Researcher: The target is a toxin from Pseudomonadota, with this sequence: MKRLLFSPAAQRDVEGIWEYSADQWGVDQADHYVDMIGDACTSLATRLRQGVIVDAREGYRKLLVASHAIYYRDEDEAIAIIRVLHGRQDRARNLP

The starting antibody Fv, with heavy (HC) and light (LC) chains each numbered sequentially, is: VH: QVQLQESGPGLVKPSETLSLTCTVSGFRMSLYYTHWVRQAPGKGLEWLGVIDSGGNKYYNTPFTSRLTISVDTSKNQFSLKLSSVTAADTAVYYCARNLFSMVLHWGQGTLVTVSS VL: EIVLTQSPDFQSVTPKEKVTITCRASQSVDDDLHWYQQKPDQSPKLLIKHASKLMSGIPSRFSGSGSGTDFTLTINSLEAEDAATYYCQQLDDLPLTFGQGTKLEIK

In silico complex, binder last:
Amino acid sequence: MKRLLFSPAAQRDVEGIWEYSADQWGVDQADHYVDMIGDACTSLATRLRQGVIVDAREGYRKLLVASHAIYYRDEDEAIAIIRVLHGRQDRARNLP
Amino acid sequence: QVQLQESGPGLVKPSETLSLTCTVSGFRMSLYYTHWVRQAPGKGLEWLGVIDSGGNKYYNTPFTSRLTISVDTSKNQFSLKLSSVTAADTAVYYCARNLFSMVLHWGQGTLVTVSS
Amino acid sequence: EIVLTQSPDFQSVTPKEKVTITCRASQSVDDDLHWYQQKPDQSPKLLIKHASKLMSGIPSRFSGSGSGTDFTLTINSLEAEDAATYYCQQLDDLPLTFGQGTKLEIK
């Protein structure tokens, strides 16, 4: 299992997803939704799943989870989660 | 639904080891870290340490020689051992879980009294 | 280690009055400062995250402000149920630290 690392921006993305979900549907649903994102991130680190290549940005992959996309880099010793963005966001402009 | 419950003996003799277990039920959240926090009667909250999902541990400086935190991932159980206790270790002990910067879930706490 | 100093330690307040509690950090924590309410015999409850963002289900009479080192929790019209101890907390850097607490009582 590779290490699973979250960028500062990805951490804020996930916190924001929890906050929005809690405001809309309550804490239990927010916990469940964030758990789905966490499980998907773990599946990348254990190599059970692999995201698709992002055409606009070299070295990035994405994995779709419900209404969000996990943007990450598959590095030698780690899966680096860079952003977790909603499907309507400008994805190319939000990658470093 | 995520629920945390602390358990262990309520009374510990001086110089012995305080041992507590935190059982987490509901979804296992790989993004959450587990903290131990205590509160002496009538006093404020004191952070003891944290264990992350990879088993890495960080202890508050005063406790580095006496505190051990561990996890049994197959049972979703987190353990705390505090050795060489004195009356100053009498407190309510909480386990708590954060999502990155936010401490979202707290156990109800368990009182441990250190007395002869 | 980041030390959080709250003021006051204790305040007795008439219902409907405005209450202000401050928290000062020994170094900048940007907006990574959070406020908790703890009623007697209960676990702490997160009220405000990231200095100023009110948690879902928390009454709008609660608000937070500040950034860097100086932060304020405000209760604009105190109600009897607000009698509790309030803590600020940071996790910008380990160790996780709490303020010493501010106990509010209702006259």

Modeller: Every structure and binding effect discussed here is computed, not measured.

Researcher: What happens in the first round, with arginine in place of HC Phe100, asparagine in place of HC Met102 and leucine in place of LC Met55?

Modeller: It ranks far worse than the starting design, which remains our template. HC Phe100 rests against target Phe6, Gln11, Val14 and Glu15, HC Met102 meets Glu15, and LC Met55 grazes Trp18. The variant has no reliable pose, so I can only infer that polar replacements may sacrifice useful packing.

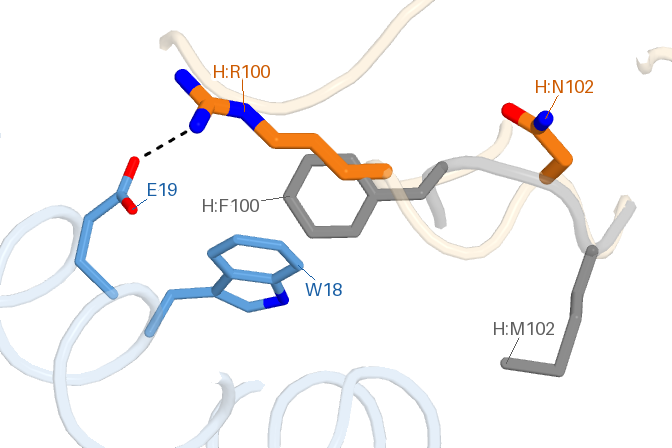
Arginine in place of HC Phe100 and asparagine in place of HC Met102 near target Trp18 and Glu19 (blue), with the old binder overlaid on the new pose, old side chains gray and new ones orange. Each close-up shows one of several predicted models, with close polar atoms joined by dashes; the text follows the consensus of the predictions, so the two can differ.

Researcher: And threonine in place of HC Ser30, valine in place of HC Leu99 and methionine in place of HC Leu104?

Modeller: The predicted effect is strongly negative. HC Ser30 hydrogen-bonds to target Thr42 and the Gly38 backbone. Both leucines touch target Trp18, and HC Leu99 also reaches Val14 and Val34. Shorter valine may fit that hydrophobic patch poorly, but the new placement is too uncertain to tell.

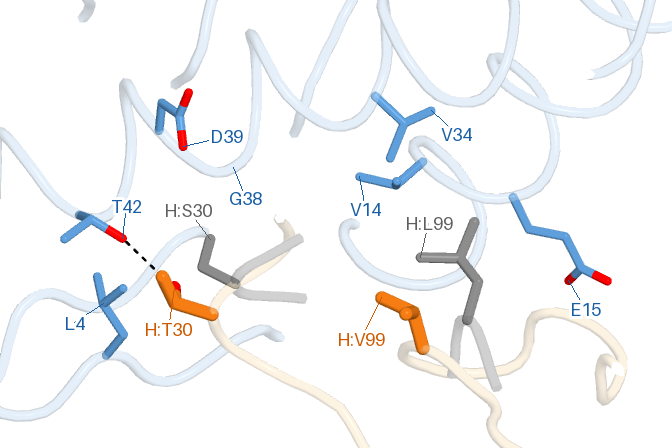
Threonine in place of HC Ser30 and valine in place of HC Leu99, with target Val14, Val34, Gly38 and Thr42.

Researcher: What about proline in place of HC Ser30 and phenylalanine in place of LC Met55?

Modeller: This ranks better and becomes the template. Proline trades serine's hydrogen bonds for packing against target Gly38. Phenylalanine settles against target Trp18, which methionine only brushed, and HC Met102 gains contact with Glu19. Hydrogen bonds from HC Tyr32 to target Asp31 and LC His50 to Glu15 disappear. Nonpolar packing seems to outweigh those losses, though neither change can be credited alone.

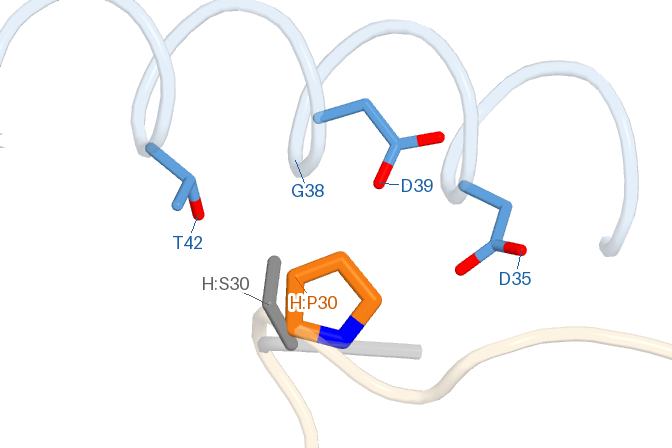
Proline in place of HC Ser30, with target Gly38 and Thr42.

Researcher: How about isoleucine in place of HC Pro30, asparagine in place of HC Leu31 and proline in place of HC Leu104?

Modeller: These are expected to hurt badly, and no dependable pose emerges. In the template, HC Pro30 touches target Gly38, HC Leu31 covers Phe6 and Gly38, and HC Leu104 meets Trp18. Asparagine may be too polar there, and proline could distort its loop.

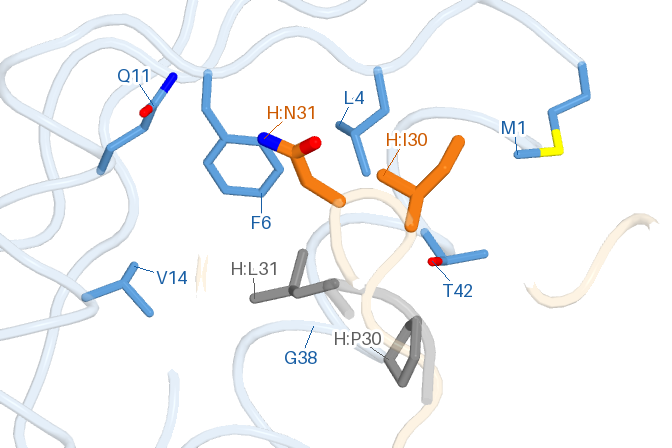
Asparagine in place of HC Leu31 and isoleucine in place of HC Pro30, with target Leu4, Phe6 and Gly38.

Researcher: Suppose there is methionine in place of both HC Phe100 and LC Phe55?

Modeller: The modelled interaction gets much weaker. HC Met100 keeps phenylalanine's target partners, while LC Met55 only skims target Trp18 and Glu19. LC His50 regains its hydrogen bond to target Glu15. Losing aromatic packing against Trp18 is a plausible cause, although this round doesn't isolate it.

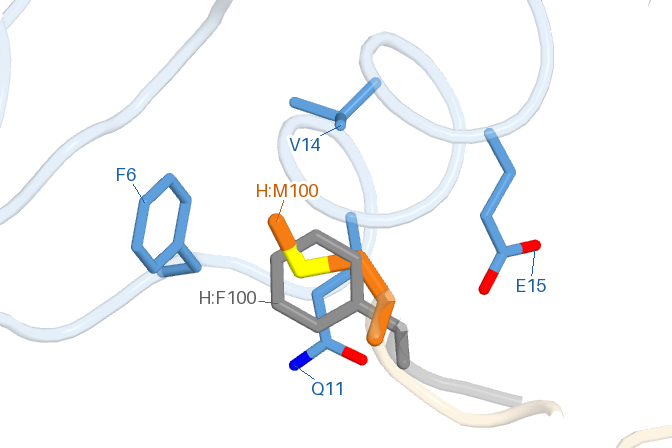
Methionine in place of HC Phe100, with target Phe6, Gln11, Val14 and Glu15.

Researcher: What comes of histidine in place of HC Met102, isoleucine in place of HC His105 and tyrosine in place of LC Leu54?

Modeller: That design ranks far worse. HC Met102 lies across target Glu15, Trp18 and Glu19, HC His105 hydrogen-bonds to Asp31, and LC Leu54 hardly reaches Glu19. Isoleucine's side chain cannot make that hydrogen bond, but without a trustworthy pose the cause stays open.

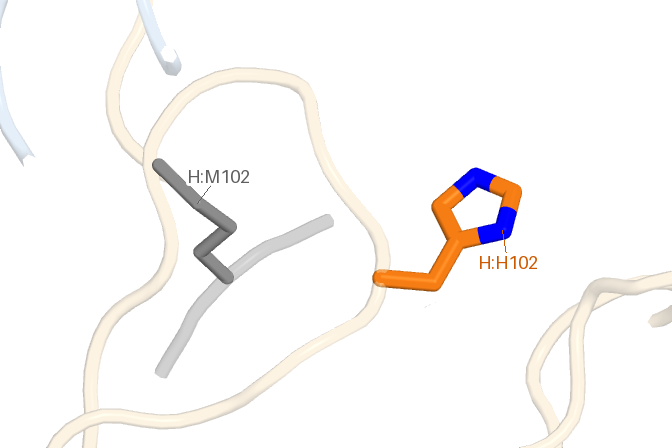
Histidine in place of HC Met102, with the old binder overlaid on the new pose and no target residue near enough to draw.

Researcher: And isoleucine in place of HC Leu31, tyrosine in place of HC Arg97 and lysine in place of LC Leu54?

Modeller: The predicted effect is large and negative, with the binder's position unresolved. HC Leu31 sits against target Phe6 and Gly38, whereas HC Arg97 has no consistent contact and LC Leu54 only grazes Glu19. Leucine's shape may matter, or arginine may support its loop; the contacts don't settle it.

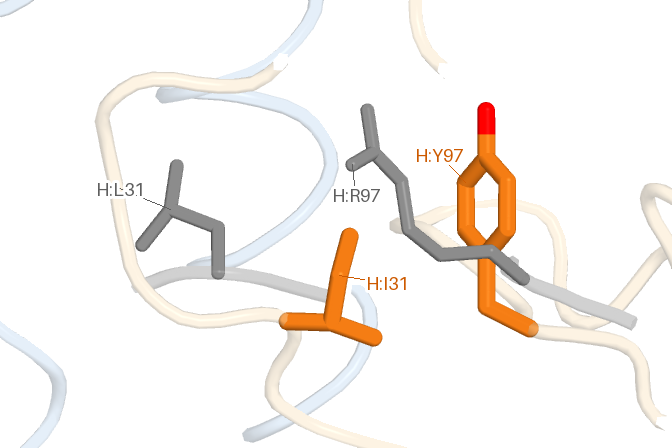
Isoleucine in place of HC Leu31 and tyrosine in place of HC Arg97, with the old binder overlaid on the new pose and no target residue within drawing range.

Researcher: What about tyrosine in place of HC Phe27, isoleucine in place of HC Leu99 and proline in place of LC Ser56?

Modeller: Together they are expected to hurt considerably. HC position 27 loses its packing against target His32 and Asp35. HC Ile99 keeps target Trp18 and Val34 but loses Val14, perhaps because it branches closer to the backbone. LC Pro56 touches target Ala22 but gives up serine's hydrogen bond to Asp23. Any of these losses could contribute.

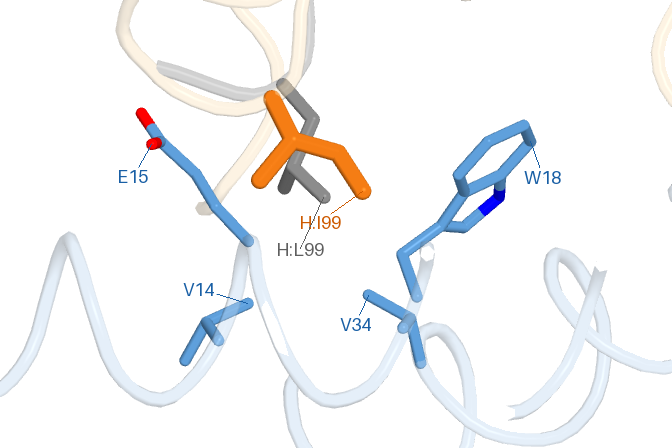
Isoleucine in place of HC Leu99, with target Val14, Trp18 and Val34.

Researcher: How do leucine in place of HC Arg28, asparagine in place of HC Met29 and threonine in place of HC Ser101 fare?

Modeller: The modelled interaction gets much stronger, making this the template. HC Asn29 rests against target Gly38, where methionine had only brushed Asp35. Yet HC Leu28 loses arginine's salt bridge to target Asp39 and backbone hydrogen bond to Asp35, and HC Thr101 loses the hydrogen bonds to Glu15.

The gain may come through neighbours: HC Pro30 shifts from target Gly38 to Phe6, and HC Leu31 adds Val34 and Ile37. That suggests the loop sits better on the hydrophobic surface, though no single change can claim the credit.

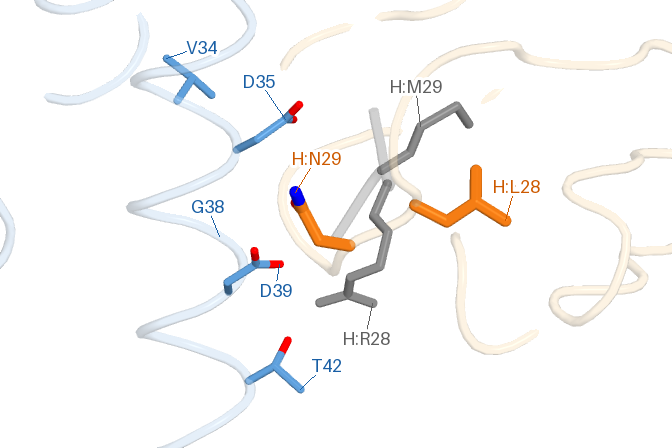
Asparagine in place of HC Met29 and leucine in place of HC Arg28, with target Asp35, Gly38 and Asp39.

Researcher: And methionine in place of HC Phe100, leucine in place of HC Met102 and glutamate in place of LC Lys53?

Modeller: It ranks about the same, so the template stays. HC Met100 keeps target Phe6, Gln11 and Val14 and adds Glu15. HC Leu102 keeps target Glu15 but loses Trp18 and Glu19, while LC Glu53 grazes Arg12 where lysine had no stable partner. Flexible, nonpolar methionine apparently can stand in for the ring here.

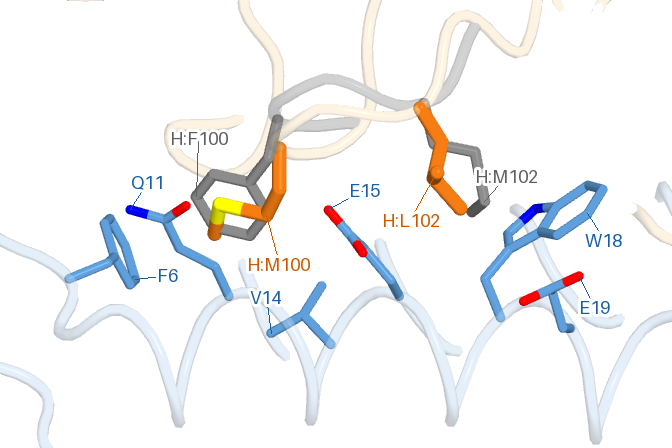
Methionine in place of HC Phe100 and leucine in place of HC Met102, with target Phe6, Val14, Glu15 and Trp18.

Researcher: What follows from threonine in place of HC Pro30, glutamine in place of HC Leu31 and methionine in place of HC Leu104?

Modeller: A strongly negative predicted effect, and no credible pose. HC Pro30 covers target Leu4 and Phe6, HC Leu31 nestles among Phe6, Val34, Ile37 and Gly38, and HC Leu104 meets Trp18. Burying polar groups against such nonpolar neighbours is probably costly.

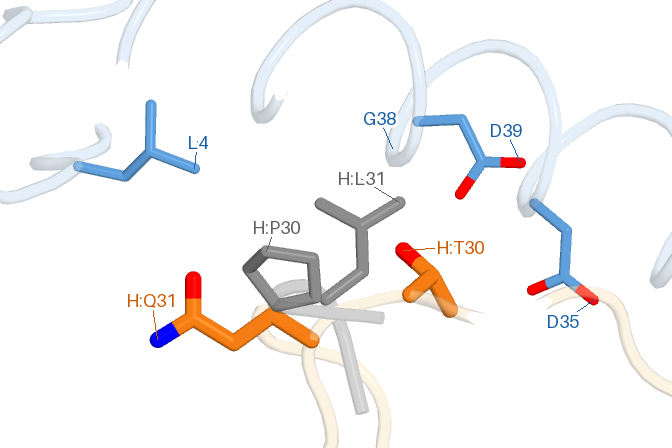
Glutamine in place of HC Leu31 and threonine in place of HC Pro30 near target Leu4, Asp35 and Gly38, with the old binder overlaid on the new pose.

Researcher: What about tyrosine in place of HC Phe27, tryptophan in place of HC Leu31 and phenylalanine in place of HC Leu99?

Modeller: This round ranks far worse. HC Tyr27 loses target Asp35. HC Trp31 keeps leucine's partners and adds target Val14, while HC Phe99 swaps Val34 for Glu15. The template's salt bridge from HC Arg97 to target Asp35 also goes, as does HC Tyr32's contact with Val34. The larger rings may displace their neighbours.

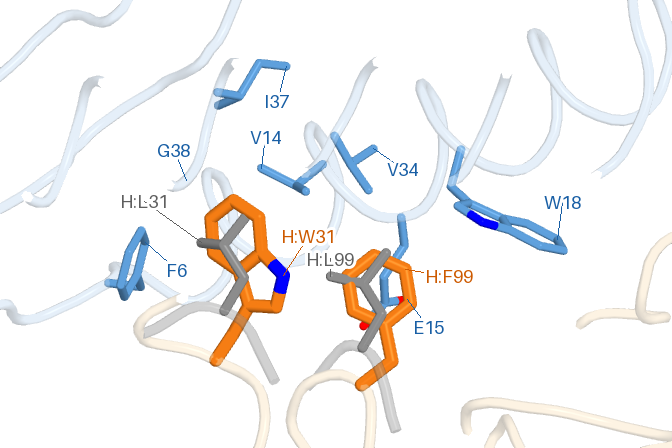
Tryptophan in place of HC Leu31 and phenylalanine in place of HC Leu99, with target Phe6, Val14, Trp18 and Val34.

Researcher: And serine in place of HC Pro30 with methionine in place of HC Phe100?

Modeller: The modelled interaction is essentially unchanged, and the template stands. Serine only skims target Leu4, Phe6 and nearby residues, where proline sat more firmly. Methionine again keeps the ring's partners and adds target Glu15, which also gains a backbone hydrogen bond with HC Thr101. Gains and losses may cancel.

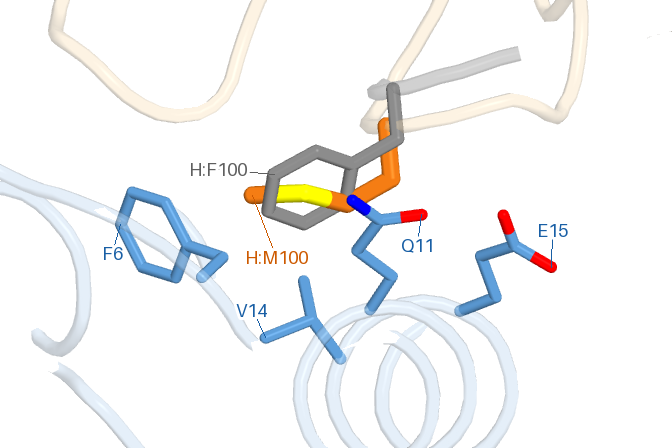
Methionine in place of HC Phe100, beside target Phe6, Gln11, Val14 and Glu15.

Researcher: How about alanine in place of HC Pro30 and phenylalanine in place of HC Leu99?

Modeller: The pair is expected to hurt greatly, and the new contacts can't be assigned reliably. Alanine offers less surface than proline to target Leu4 and Phe6. Phenylalanine may crowd leucine's site among target Val14, Trp18 and Val34. Since serine was tolerated at HC position 30, I suspect the ring more.

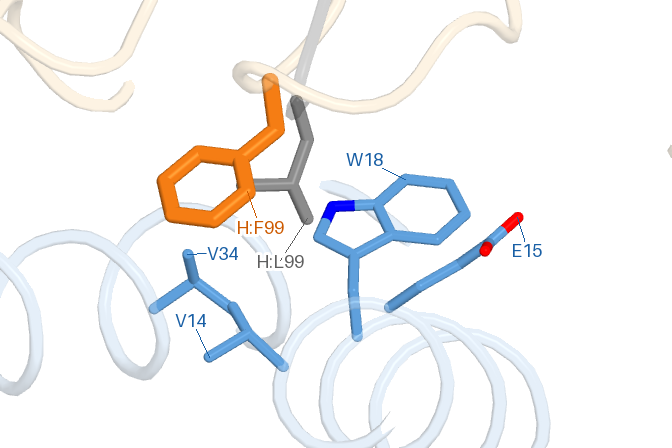
Phenylalanine in place of HC Leu99, with target Val14, Trp18 and Val34.

Researcher: What happens with lysine in place of HC Asn29 and leucine in place of HC Met102?

Modeller: The design ranks far worse. Lysine leaves target Gly38 for Asp35 and a salt bridge with Asp39, while leucine loses Trp18. Nearby, HC Phe27 loses target Asp35, HC Leu31 loses Ile37 and HC Tyr32 loses Val34. HC Leu102 appeared in a neutral round, so lysine disturbing its loop's packing seems the likelier cause.

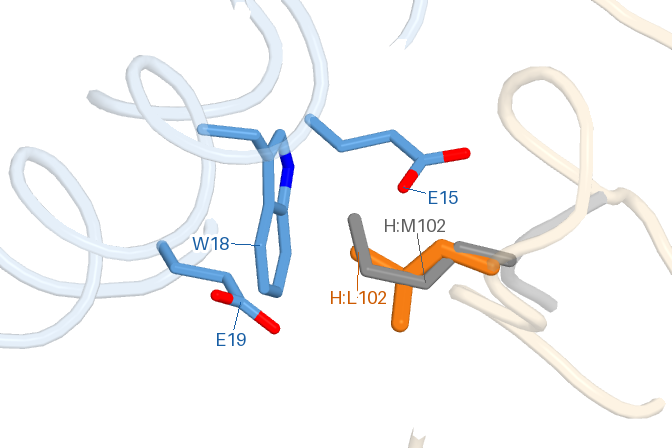
Leucine in place of HC Met102, with target Glu15, Trp18 and Glu19.

Researcher: And lysine in place of HC Asn29 and leucine in place of HC Met102, plus isoleucine in place of HC Pro30?

Modeller: Against the template, the modelled interaction again gets much weaker. Isoleucine keeps proline's contacts with target Leu4 and Phe6, lysine bridges to Asp39, and leucine misses Trp18. HC Leu31 loses target Val34 and Ile37, and HC Tyr32 loses Val34. The salt bridge apparently cannot repay the lost packing.

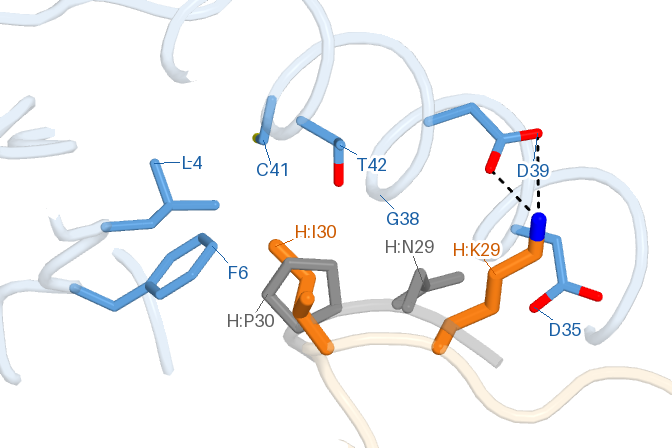
Isoleucine in place of HC Pro30 and lysine in place of HC Asn29, with target Leu4, Phe6, Asp35 and Asp39.

Researcher: Which design is best overall?

Modeller: The round nine template, which ranks far better than the start and has a confidently predicted interface. It carries HC Leu28, Asn29, Pro30 and Thr101, plus LC Phe55: VH: QVQLQESGPGLVKPSETLSLTCTVSGFLNPLYYTHWVRQAPGKGLEWLGVIDSGGNKYYNTPFTSRLTISVDTSKNQFSLKLSSVTAADTAVYYCARNLFTMVLHWGQGTLVTVSS VL: EIVLTQSPDFQSVTPKEKVTITCRASQSVDDDLHWYQQKPDQSPKLLIKHASKLFSGIPSRFSGSGSGTDFTLTINSLEAEDAATYYCQQLDDLPLTFGQGTKLEIK

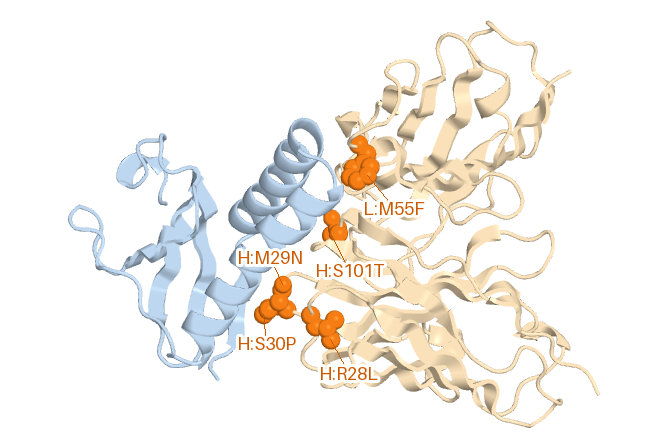
The whole final complex, target pale blue and binder pale orange, with side chains that differ from the start as orange spheres.

Researcher: What does this target want from a binder?

Modeller: The predictions favor well-fitted nonpolar side chains over target Phe6, Val14, Trp18, Val34 and Ile37. That means leucines at HC 31, 99 and 104, phenylalanine or possibly methionine at HC 100, and HC Met102 and LC Phe55 against Trp18. HC Phe27, Asn29 and Pro30 extend the packing, with serine seemingly tolerated at HC 30.

Around this patch, they favor polar partners for the target's acids: HC Tyr32 and Arg97 for Asp35, HC His105 for Asp31, LC Lys49 for Glu15 and Glu19, and LC Ser56 for Asp23.

They disfavor polar, bulkier or differently branched replacements for those leucines, and salt bridges gained at the expense of packing. Because the changes always come in groups, each preference at a single position remains an inference.